# Reading a nanobody interface with a PepSY domain-containing protein

Our target is a PepSY domain-containing protein from Pseudomonadota: MKMKYTVITAAAAALIATAGLSAPALATGKMTCDAGPQASWKARAELEAALVTLGWTVKKSKVDGGCYEVYGTTPEGEQVEAYFHPVTLEKLLVSRRGKVLFRKQ

Our starting binder is a nanobody of 119 residues: EVQLVESGGGLVQAGGSLRLSCAASGFTFSSYDMYWYRQAPGKQRVVVASISTRGRIFYSNSVKGRFTISRDNAKNTVYLQMNSLKPEDTAVYYCARVEWEGGRLVYHWGQGTQVTVSS

Predicted complex (target, then binder):
Amino acid sequence: MKMKYTVITAAAAALIATAGLSAPALATGKMTCDAGPQASWKARAELEAALVTLGWTVKKSKVDGGCYEVYGTTPEGEQVEAYFHPVTLEKLLVSRRGKVLFRKQ
Amino acid sequence: EVQLVESGGGLVQAGGSLRLSCAASGFTFSSYDMYWYRQAPGKQRVVVASISTRGRIFYSNSVKGRFTISRDNAKNTVYLQMNSLKPEDTAVYYCARVEWEGGRLVYHWGQGTQVTVSS
């Protein structure tokens, strides 16, 4: 693995201050992708194969907000929600219980 | 130059078995993850299985329990053992070296080998 991961202290604390919203909707609404027509997307199984090969455990994946969202465990053992671009499969956002662990800059 | 050469394809009856081989040259084979893909007529090329340098393995749901990927680093070869074959397994099978580089997947493909499963 040759990618440098940067942990960014995001405005996650500000999101916690919005006590009036449903937690699943906030987690789901944090990442959107403008990835164009689905005919241009790589298959979701290709993302899962790449992640498993890199050492992730994938519990579930789905399309959310126009992105691929993965629930699973990183090679380092963190249980996360992670968002990937469906055309490039680039890692965009990784969070754990609403706290951002990685955001693509 | 990366070269990947698949062999072992052919015509087989449903329920039968085939073993595919992919001979690699032009790179340090033991340092790269290896993949099998397939492409059925009129369909996208899709991942079937992968094996990392450390032996982590992925199978697609359609082949799990029937197919086995393995590698022999001394022979620079990756294998796909295909058991309990079904007509829907009919496809061209491609060996690939696939790596994550600069935030994108980079593919090096073999030429493919045809597998035809008759009912």
């Amino acid at each position: 693995m040759k990618m440098k991961y940067t942990v960014i202290t995001a405005a996650a604390a500000a999101l916690i201050a919005t006590a009036g919203l449903s937690a699943p909707a906030l987690a789901t609404g944090k990442m959107t992708c403008d990835a164009g027509p689905q005919a241009s997307w790589k298959a979701r199984a290709e993302l899962e194969a790449a992640l498993v090969t890199l050492g992730w455990t994938v519990k579930k994946s789905k399309v959310d907000g126009g992105c691929y969202e993965v629930y699973g465990t990183t090679p380092e053992g963190e249980q996360v929600e992670a968002y990937f671009h469906p055309v490039t499969l680039e890692k965009l956002l990784v969070s754990r219980r609403g706290k951002v662990l990685f955001r693509k800059q | 130059e990366v070269q990947l050469v698949e062999s072992g394809g052919g015509l087989v009856q449903a329920g039968g078995s085939l073993r595919l081989s992919c001979a690699a040259s032009g790179f340090t084979f033991s340092s790269y993850d290896m993949y099998w893909y397939r492409q059925a007529p009129g369909k996208q090329r899709v991942v079937v299985a992968s094996i990392s340098t450390r032996g982590r393995i992925f199978y697609s749901n359609s082949v799990k329990g029937r197919f086995t990927i393995s590698r022999d680093n001394a022979k620079n070869t990756v294998y796909l053992q295909m058991n309990s074959l079904k007509p829907e397994d009919t496809a061209v099978y491609y060996c690939a070296r696939v790596e994550w580089e600069g935030g994108r997947l980079v593919y090096h493909w073999g030429q493919g080998t045809q597998v035809t499963v008759s009912s």

The site centres on the target's helix from A45 to L54, with nearby loop residues including K42 and L89. The nanobody meets it with framework residues and all three binding loops, CDR1 to CDR3. Numbering runs sequentially along each chain and follows no antibody scheme. Every structure and outcome here is computed rather than measured, so real binding may differ.

## R to P at position 104

Give me a call on R to P at position 104: keep, cut, or indifferent? Keep; predicted binding improves, and this becomes the parent sequence, the design we build on. In CDR3, arginine only grazes the target's T88, whereas proline rests against its E90. The binder's W100 and G102 also gain hydrogen bonds to the target backbone, at L89 and K91 respectively. Proline may stiffen the loop in a shape that suits this pairing.

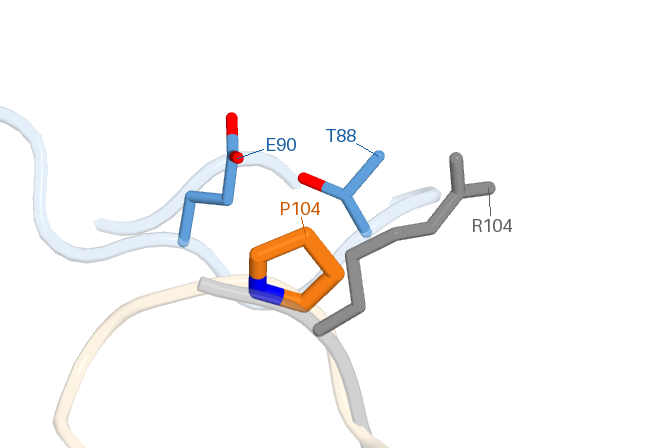
R to P at position 104, with the old side chain gray, the new one orange, and target T88 and E90 blue. Each close-up shows one of several predicted models, with close polar atoms joined by dashes; a bond that most other predictions lack is treated as absent in the text.

## R to Y at position 54

Is R to Y at position 54 worth synthesizing for tighter binding? No, it is predicted to bind worse, so the parent sequence stays. Neither side chain at this CDR2 position holds a steady contact with the target, and the contacts leave the decline unexplained.

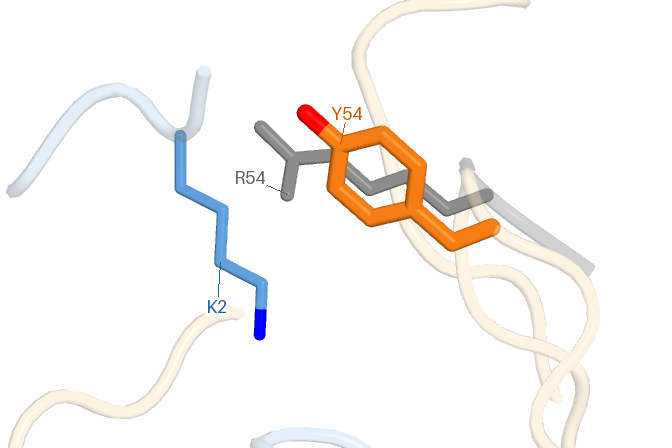
R to Y at position 54, with target K2.

## R to S at position 56, G to N at position 103

Do R to S at position 56 and G to N at position 103 disrupt association? Yes, severely in the model, and we drop them. In CDR2, serine gives up arginine's contact with target G55. In CDR3, asparagine settles against target T88, but the backbone bond from binder G102 to target K91 disappears. The loop may need glycine's flexibility, though either mutation could be responsible.

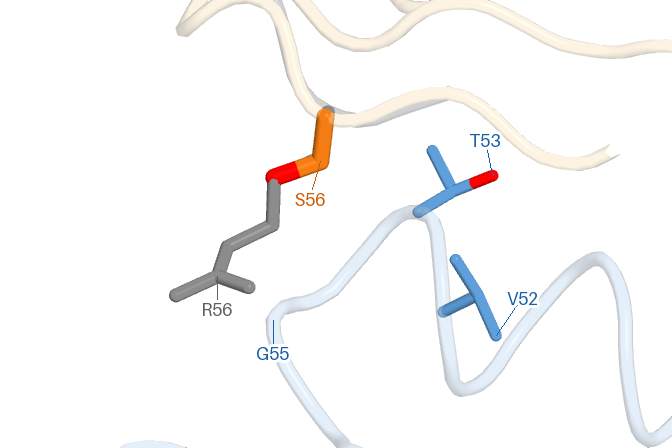
R to S at position 56, the old binder overlaid on the new pose, with target V52, T53 and G55.

## E to Q at position 101

With E to Q at position 101, is binding tightened or loosened? Neither, by the prediction, so glutamate stays. This CDR3 residue only brushes target K2, M3 and K4, and glutamine only brushes target L54. Such marginal contact may be why removing the charge matters little.

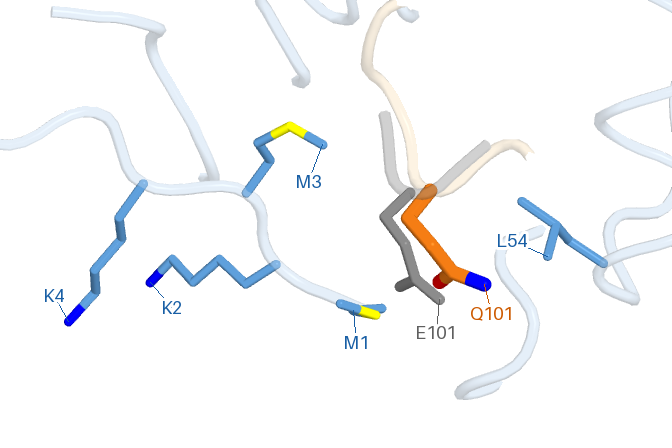
E to Q at position 101, with target M1 to K4 and L54.

## R to N at position 56, P to R at position 104

What is your call on R to N at position 56 with P to R at position 104? Indifferent; computed binding is flat, and the parent sequence stands. With proline gone, CDR3 loses its hydrogen bonds to target L89 and K91. Meanwhile binder N56 lies against target T53, to which binder Y35 gains a hydrogen bond. Gains and losses may cancel.

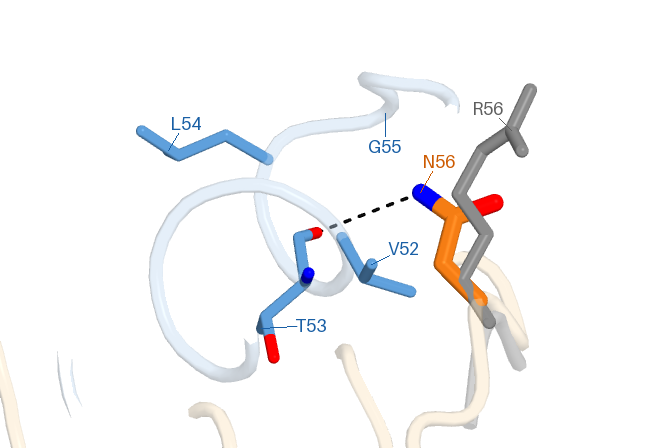
R to N at position 56, with target V52 to G55.

## F to V at position 58, W to V at position 100

Would you synthesize F to V at position 58 with W to V at position 100? Better not; expected binding is far worse, and the model cannot place the binder reliably. In the parent sequence, F58 covers target E48, A49 and V52, while W100 reaches a hydrophobic patch including target L47, L51 and F84. Valine is probably too short for one or both jobs.

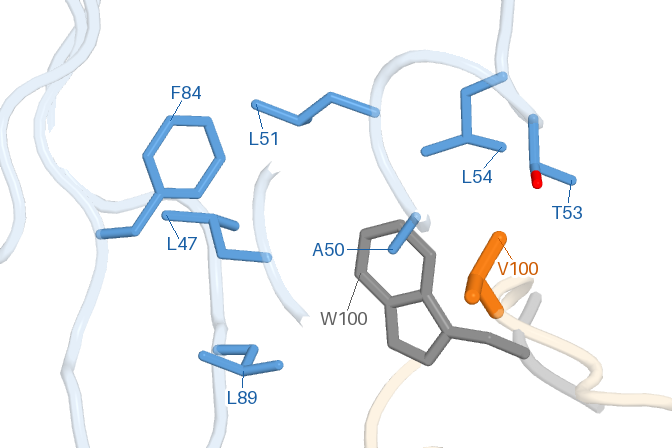
W to V at position 100, with target residues including L47, L51, F84 and L89.

## G to F at position 102

Does G to F at position 102 disrupt association? No, association is predicted to improve, and we have a new parent sequence. Glycine offers only a backbone hydrogen bond to target K91. Phenylalanine lays a ring against target L54, W56, F84 and K91, plausibly burying nonpolar surface that glycine leaves open.

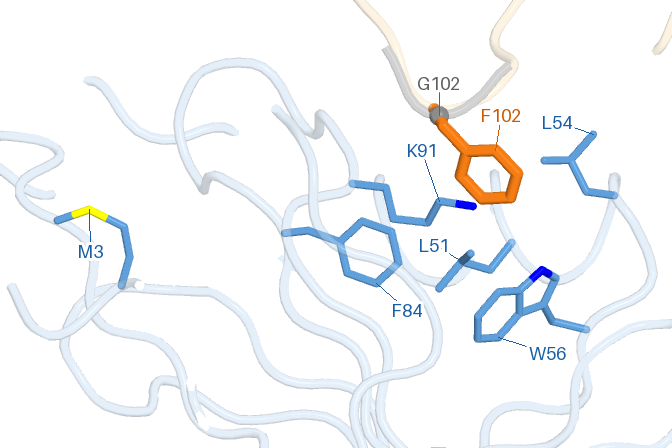
G to F at position 102, with target residues including L54, W56, F84 and K91.

## F to Y at position 58

Does F to Y at position 58 tighten or loosen binding? Seemingly neither, in the model, so it is not carried forward. Both rings cover target E48, A49 and V52. The hydroxyl adds a hydrogen bond to that glutamate, which may merely replace bonds to water.

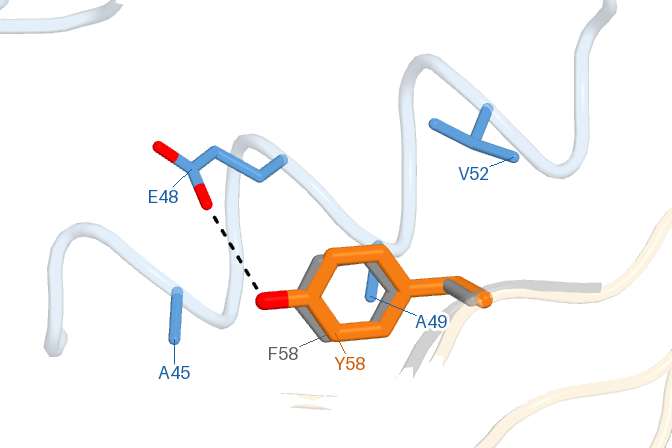
F to Y at position 58, with target A45, E48, A49 and V52.

## F to Y at positions 58 and 102

Keep, cut, or indifferent for F to Y at both positions 58 and 102? Keep; predicted binding improves, and both enter the parent sequence. Binder Y58 covers much the same helix surface as before. Binder Y102 stays against target L54, W56 and K91, adding a hydrogen bond to W56 and restoring backbone pairing with K91. Since the mutation at 58 is neutral alone, the gain probably comes from 102.

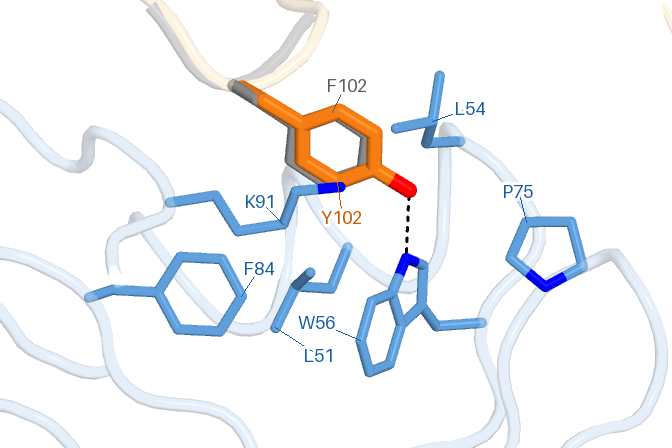
F to Y at position 102, with target residues including L54, W56 and K91.

## W to L at position 100

Is W to L at position 100 worth making? No, it is expected to bind far worse. Leucine still meets target A50 and L54 but lets go of L47, L51, F84 and L89. The binder's Y102 also loses its hold on target L54 and W56, suggesting that tryptophan both fills the patch and supports its neighbour.

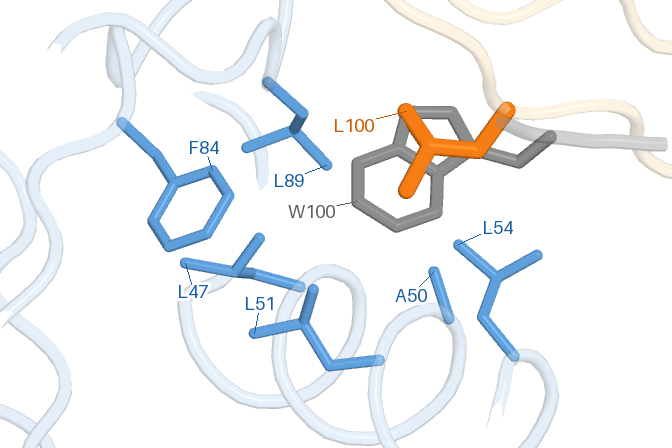
W to L at position 100, with target L47, A50, L51, L54, F84 and L89.

## W to Q at position 100

Does W to Q at position 100 disrupt association? Yes, the predicted loss is large, and tryptophan stays. Glutamine hydrogen bonds to the backbone of target A50 but covers only A50 and L54. A polar bond apparently cannot replace a broad ring on this hydrophobic surface.

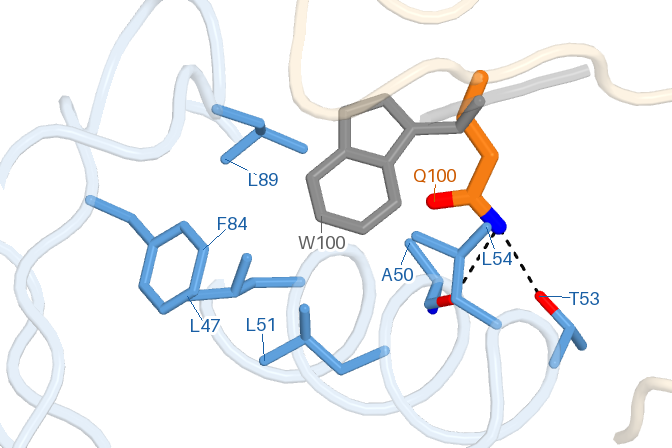
W to Q at position 100, with target residues including A50, L54 and F84.

## D to R at position 33, Y to Q at position 58

With D to R at position 33 and Y to Q at position 58, is binding tighter or looser? Much looser, the model suggests, and we discard the pair. No trustworthy complex emerges. Arginine reverses the charge and adds bulk where CDR1 meets target T53, while glutamine removes the ring over target E48, A49 and V52. We cannot separate their effects.

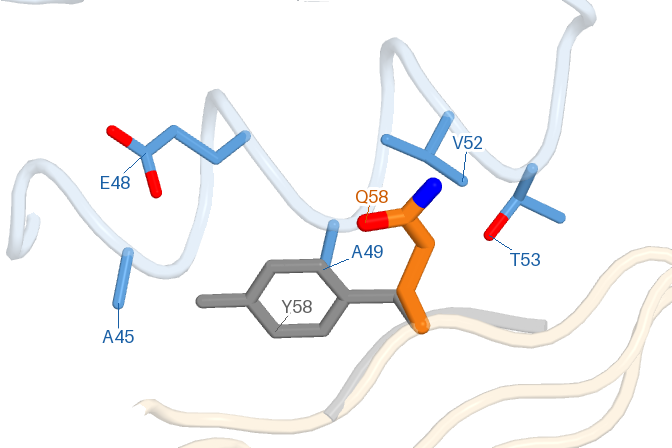
Y to Q at position 58, the variant overlaid on the earlier pose, with target residues including E48, A49 and V52.

## L to I at position 105

Your call on L to I at position 105? Indifferent; modelled binding is level, and leucine remains. Both of these CDR3 side chains sit against target K42 and L89, with isoleucine also reaching E46. Their similar size and hydrophobicity seem to serve equally well.

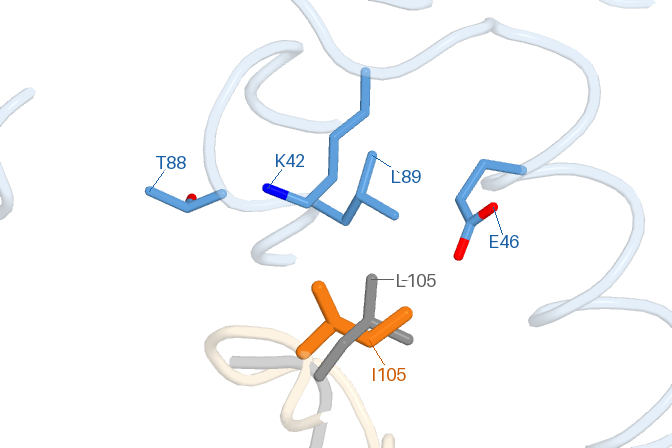
L to I at position 105, with target K42, E46, T88 and L89.

## S to G at position 52, Y to R at position 107

Is S to G at position 52 with Y to R at position 107 worth synthesizing? Likely yes; predicted binding improves, and both join the parent sequence. In CDR3, arginine replaces tyrosine's hydrogen bond to target E46 with a salt bridge, despite lying near the positive target K42. In CDR2, glycine largely releases target T53, which binder R56 now contacts, and binder Y35 bonds to the backbone of target A50. Charge pairing is a plausible cause, but either mutation may contribute.

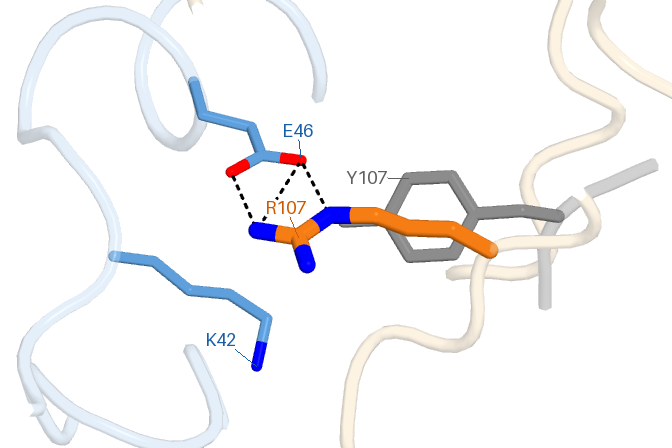
Y to R at position 107, with target K42 and E46.

## W to V at position 100

Does W to V at position 100, on its own, disrupt association? Yes, computed binding falls sharply, so we reject it. Valine retains target A50 and L54 but loses L47, L51, F84 and the hydrogen bond to L89. Binder E101 and Y102 also come away from target L54. Hydrophobicity without reach appears insufficient.

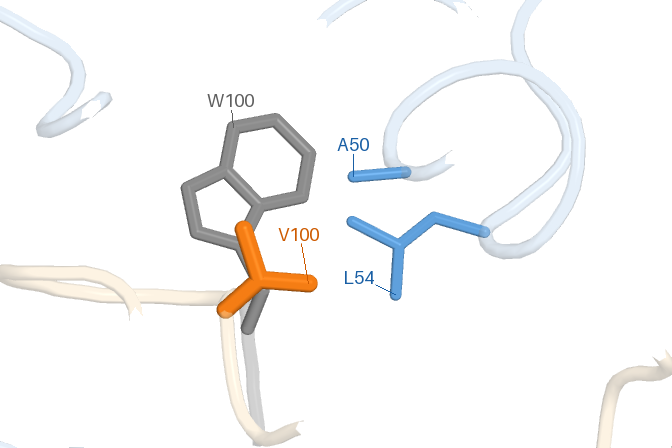
W to V at position 100, the old binder overlaid on the new pose, with target A50 and L54.

## G to S at position 103, R to Y at position 107

Do G to S at position 103 and R to Y at position 107 tighten or loosen binding? They loosen it greatly in the prediction, and neither is kept. Serine only skims target E90, the salt bridge to target E46 reverts to a hydrogen bond, and binder W100 loses its bond to target L89. Lost charge pairing, a less flexible loop, or both could explain this.

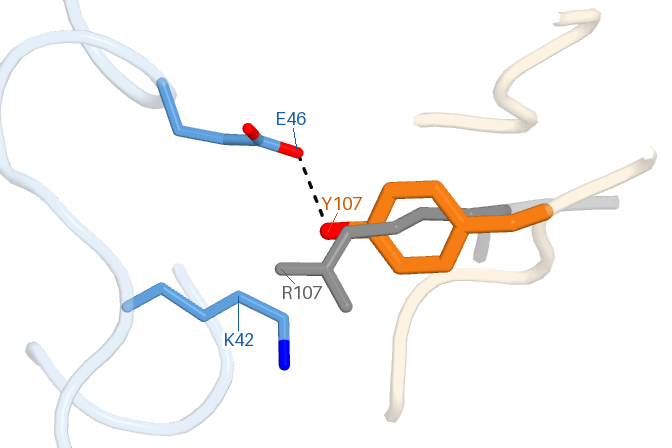
R to Y at position 107, with target K42 and E46.

## S to N at position 50, I to E at position 51

Keep, cut, or indifferent for S to N at position 50 with I to E at position 51? Cut; expected binding is far worse. Serine's hydrogen bond to target T53 vanishes, and neither new CDR2 residue engages the target steadily. Isoleucine hardly touches the target, so a charge in its place might instead disturb the nanobody's own packing.

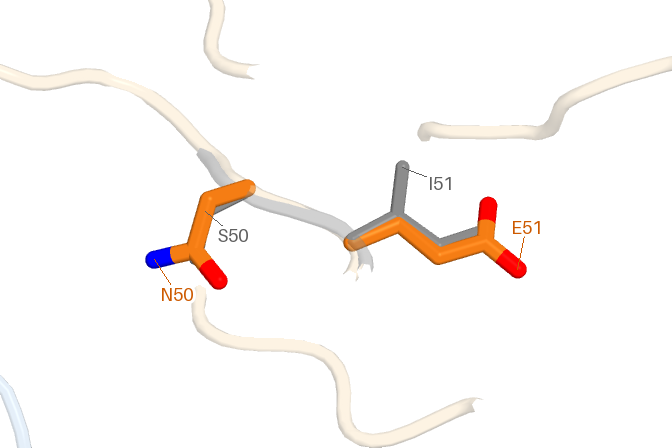
S to N at position 50 and I to E at position 51, the old binder overlaid on the new pose, with no target residue near enough to draw.

## G to L at position 52, Y to Q at position 102

Should we make G to L at position 52 with Y to Q at position 102? No, predicted binding is much weaker, with no dependable placement on the target. Leucine might crowd target T53, and glutamine removes the ring against target L54, W56 and K91. Both explanations remain conjecture.

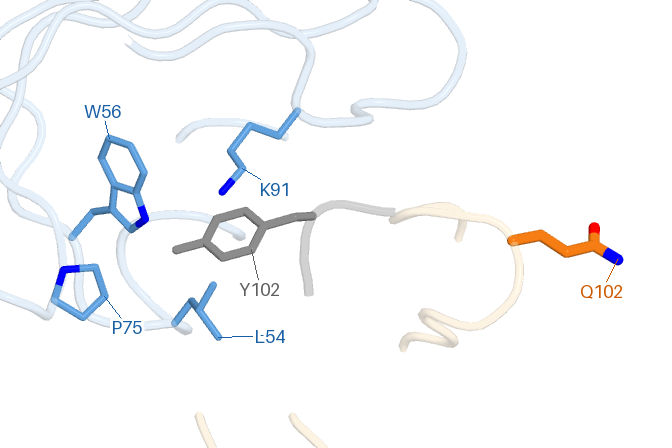
Y to Q at position 102, the variant overlaid on the earlier pose, with target L54, W56, P75 and K91.

## R to K at position 56, Y to W at position 102

Do R to K at position 56 and Y to W at position 102 disrupt association? Yes, badly in the model, which finds no convincing arrangement, so the parent sequence stays. Lysine keeps the charge but may not reproduce arginine's fit against target T53 and G55. Tryptophan is bulkier than tyrosine and may not preserve its bond to target W56. Either could be the cause.

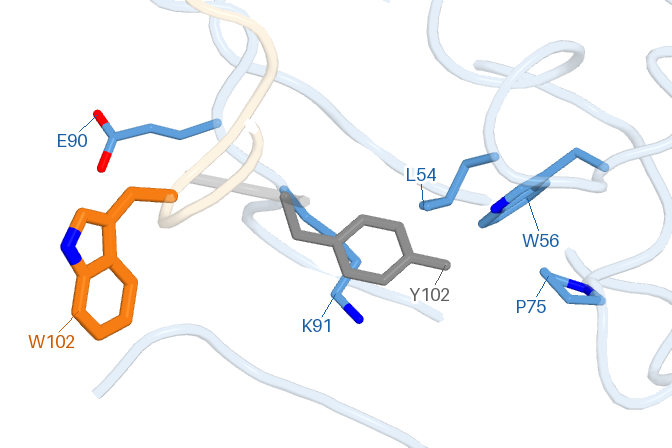
Y to W at position 102, the variant overlaid on the earlier pose, with target residues including L54, W56 and K91.

## What this target wants from a binder

The best design overall comes from step 14: EVQLVESGGGLVQAGGSLRLSCAASGFTFSSYDMYWYRQAPGKQRVVVASIGTRGRIYYSNSVKGRFTISRDNAKNTVYLQMNSLKPEDTAVYYCARVEWEYGPLVRHWGQGTQVTVSS

It is predicted to bind far better than the start, with a confidently modelled interface. It carries S to G at position 52, F to Y at 58, G to Y at 102, R to P at 104 and Y to R at 107.

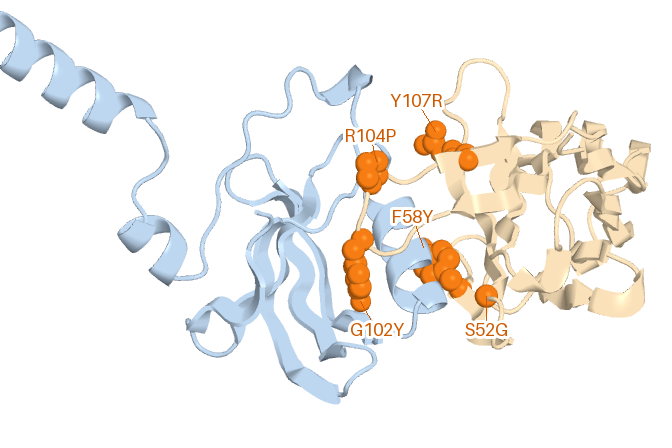
The whole final complex, with the target pale blue, the binder pale orange, and side chains that differ from the start as orange spheres.

The predictions favor an aromatic CDR3: tryptophan at 100 on the target's hydrophobic patch around L47, L51 and F84, and tyrosine at 102 against target L54, W56 and K91. Proline at 104 seems to help this loop pair with the target backbone, and leucine or isoleucine serves at 105.

Along the helix, they favor phenylalanine or tyrosine at binder position 58. Target E46 takes a hydrogen bond from framework Y37 and a salt bridge from binder R107, while target T53 sits beside the binder's small S50 and G52. Support for those last three binder residues, and for G103, comes only from paired mutations.

Above all, the predictions argue against shrinking the binder's W100. More tentatively, they discourage larger or differently charged residues at 33 and 50 to 52, replacing glycine at 103, and putting glutamine or tryptophan at 102.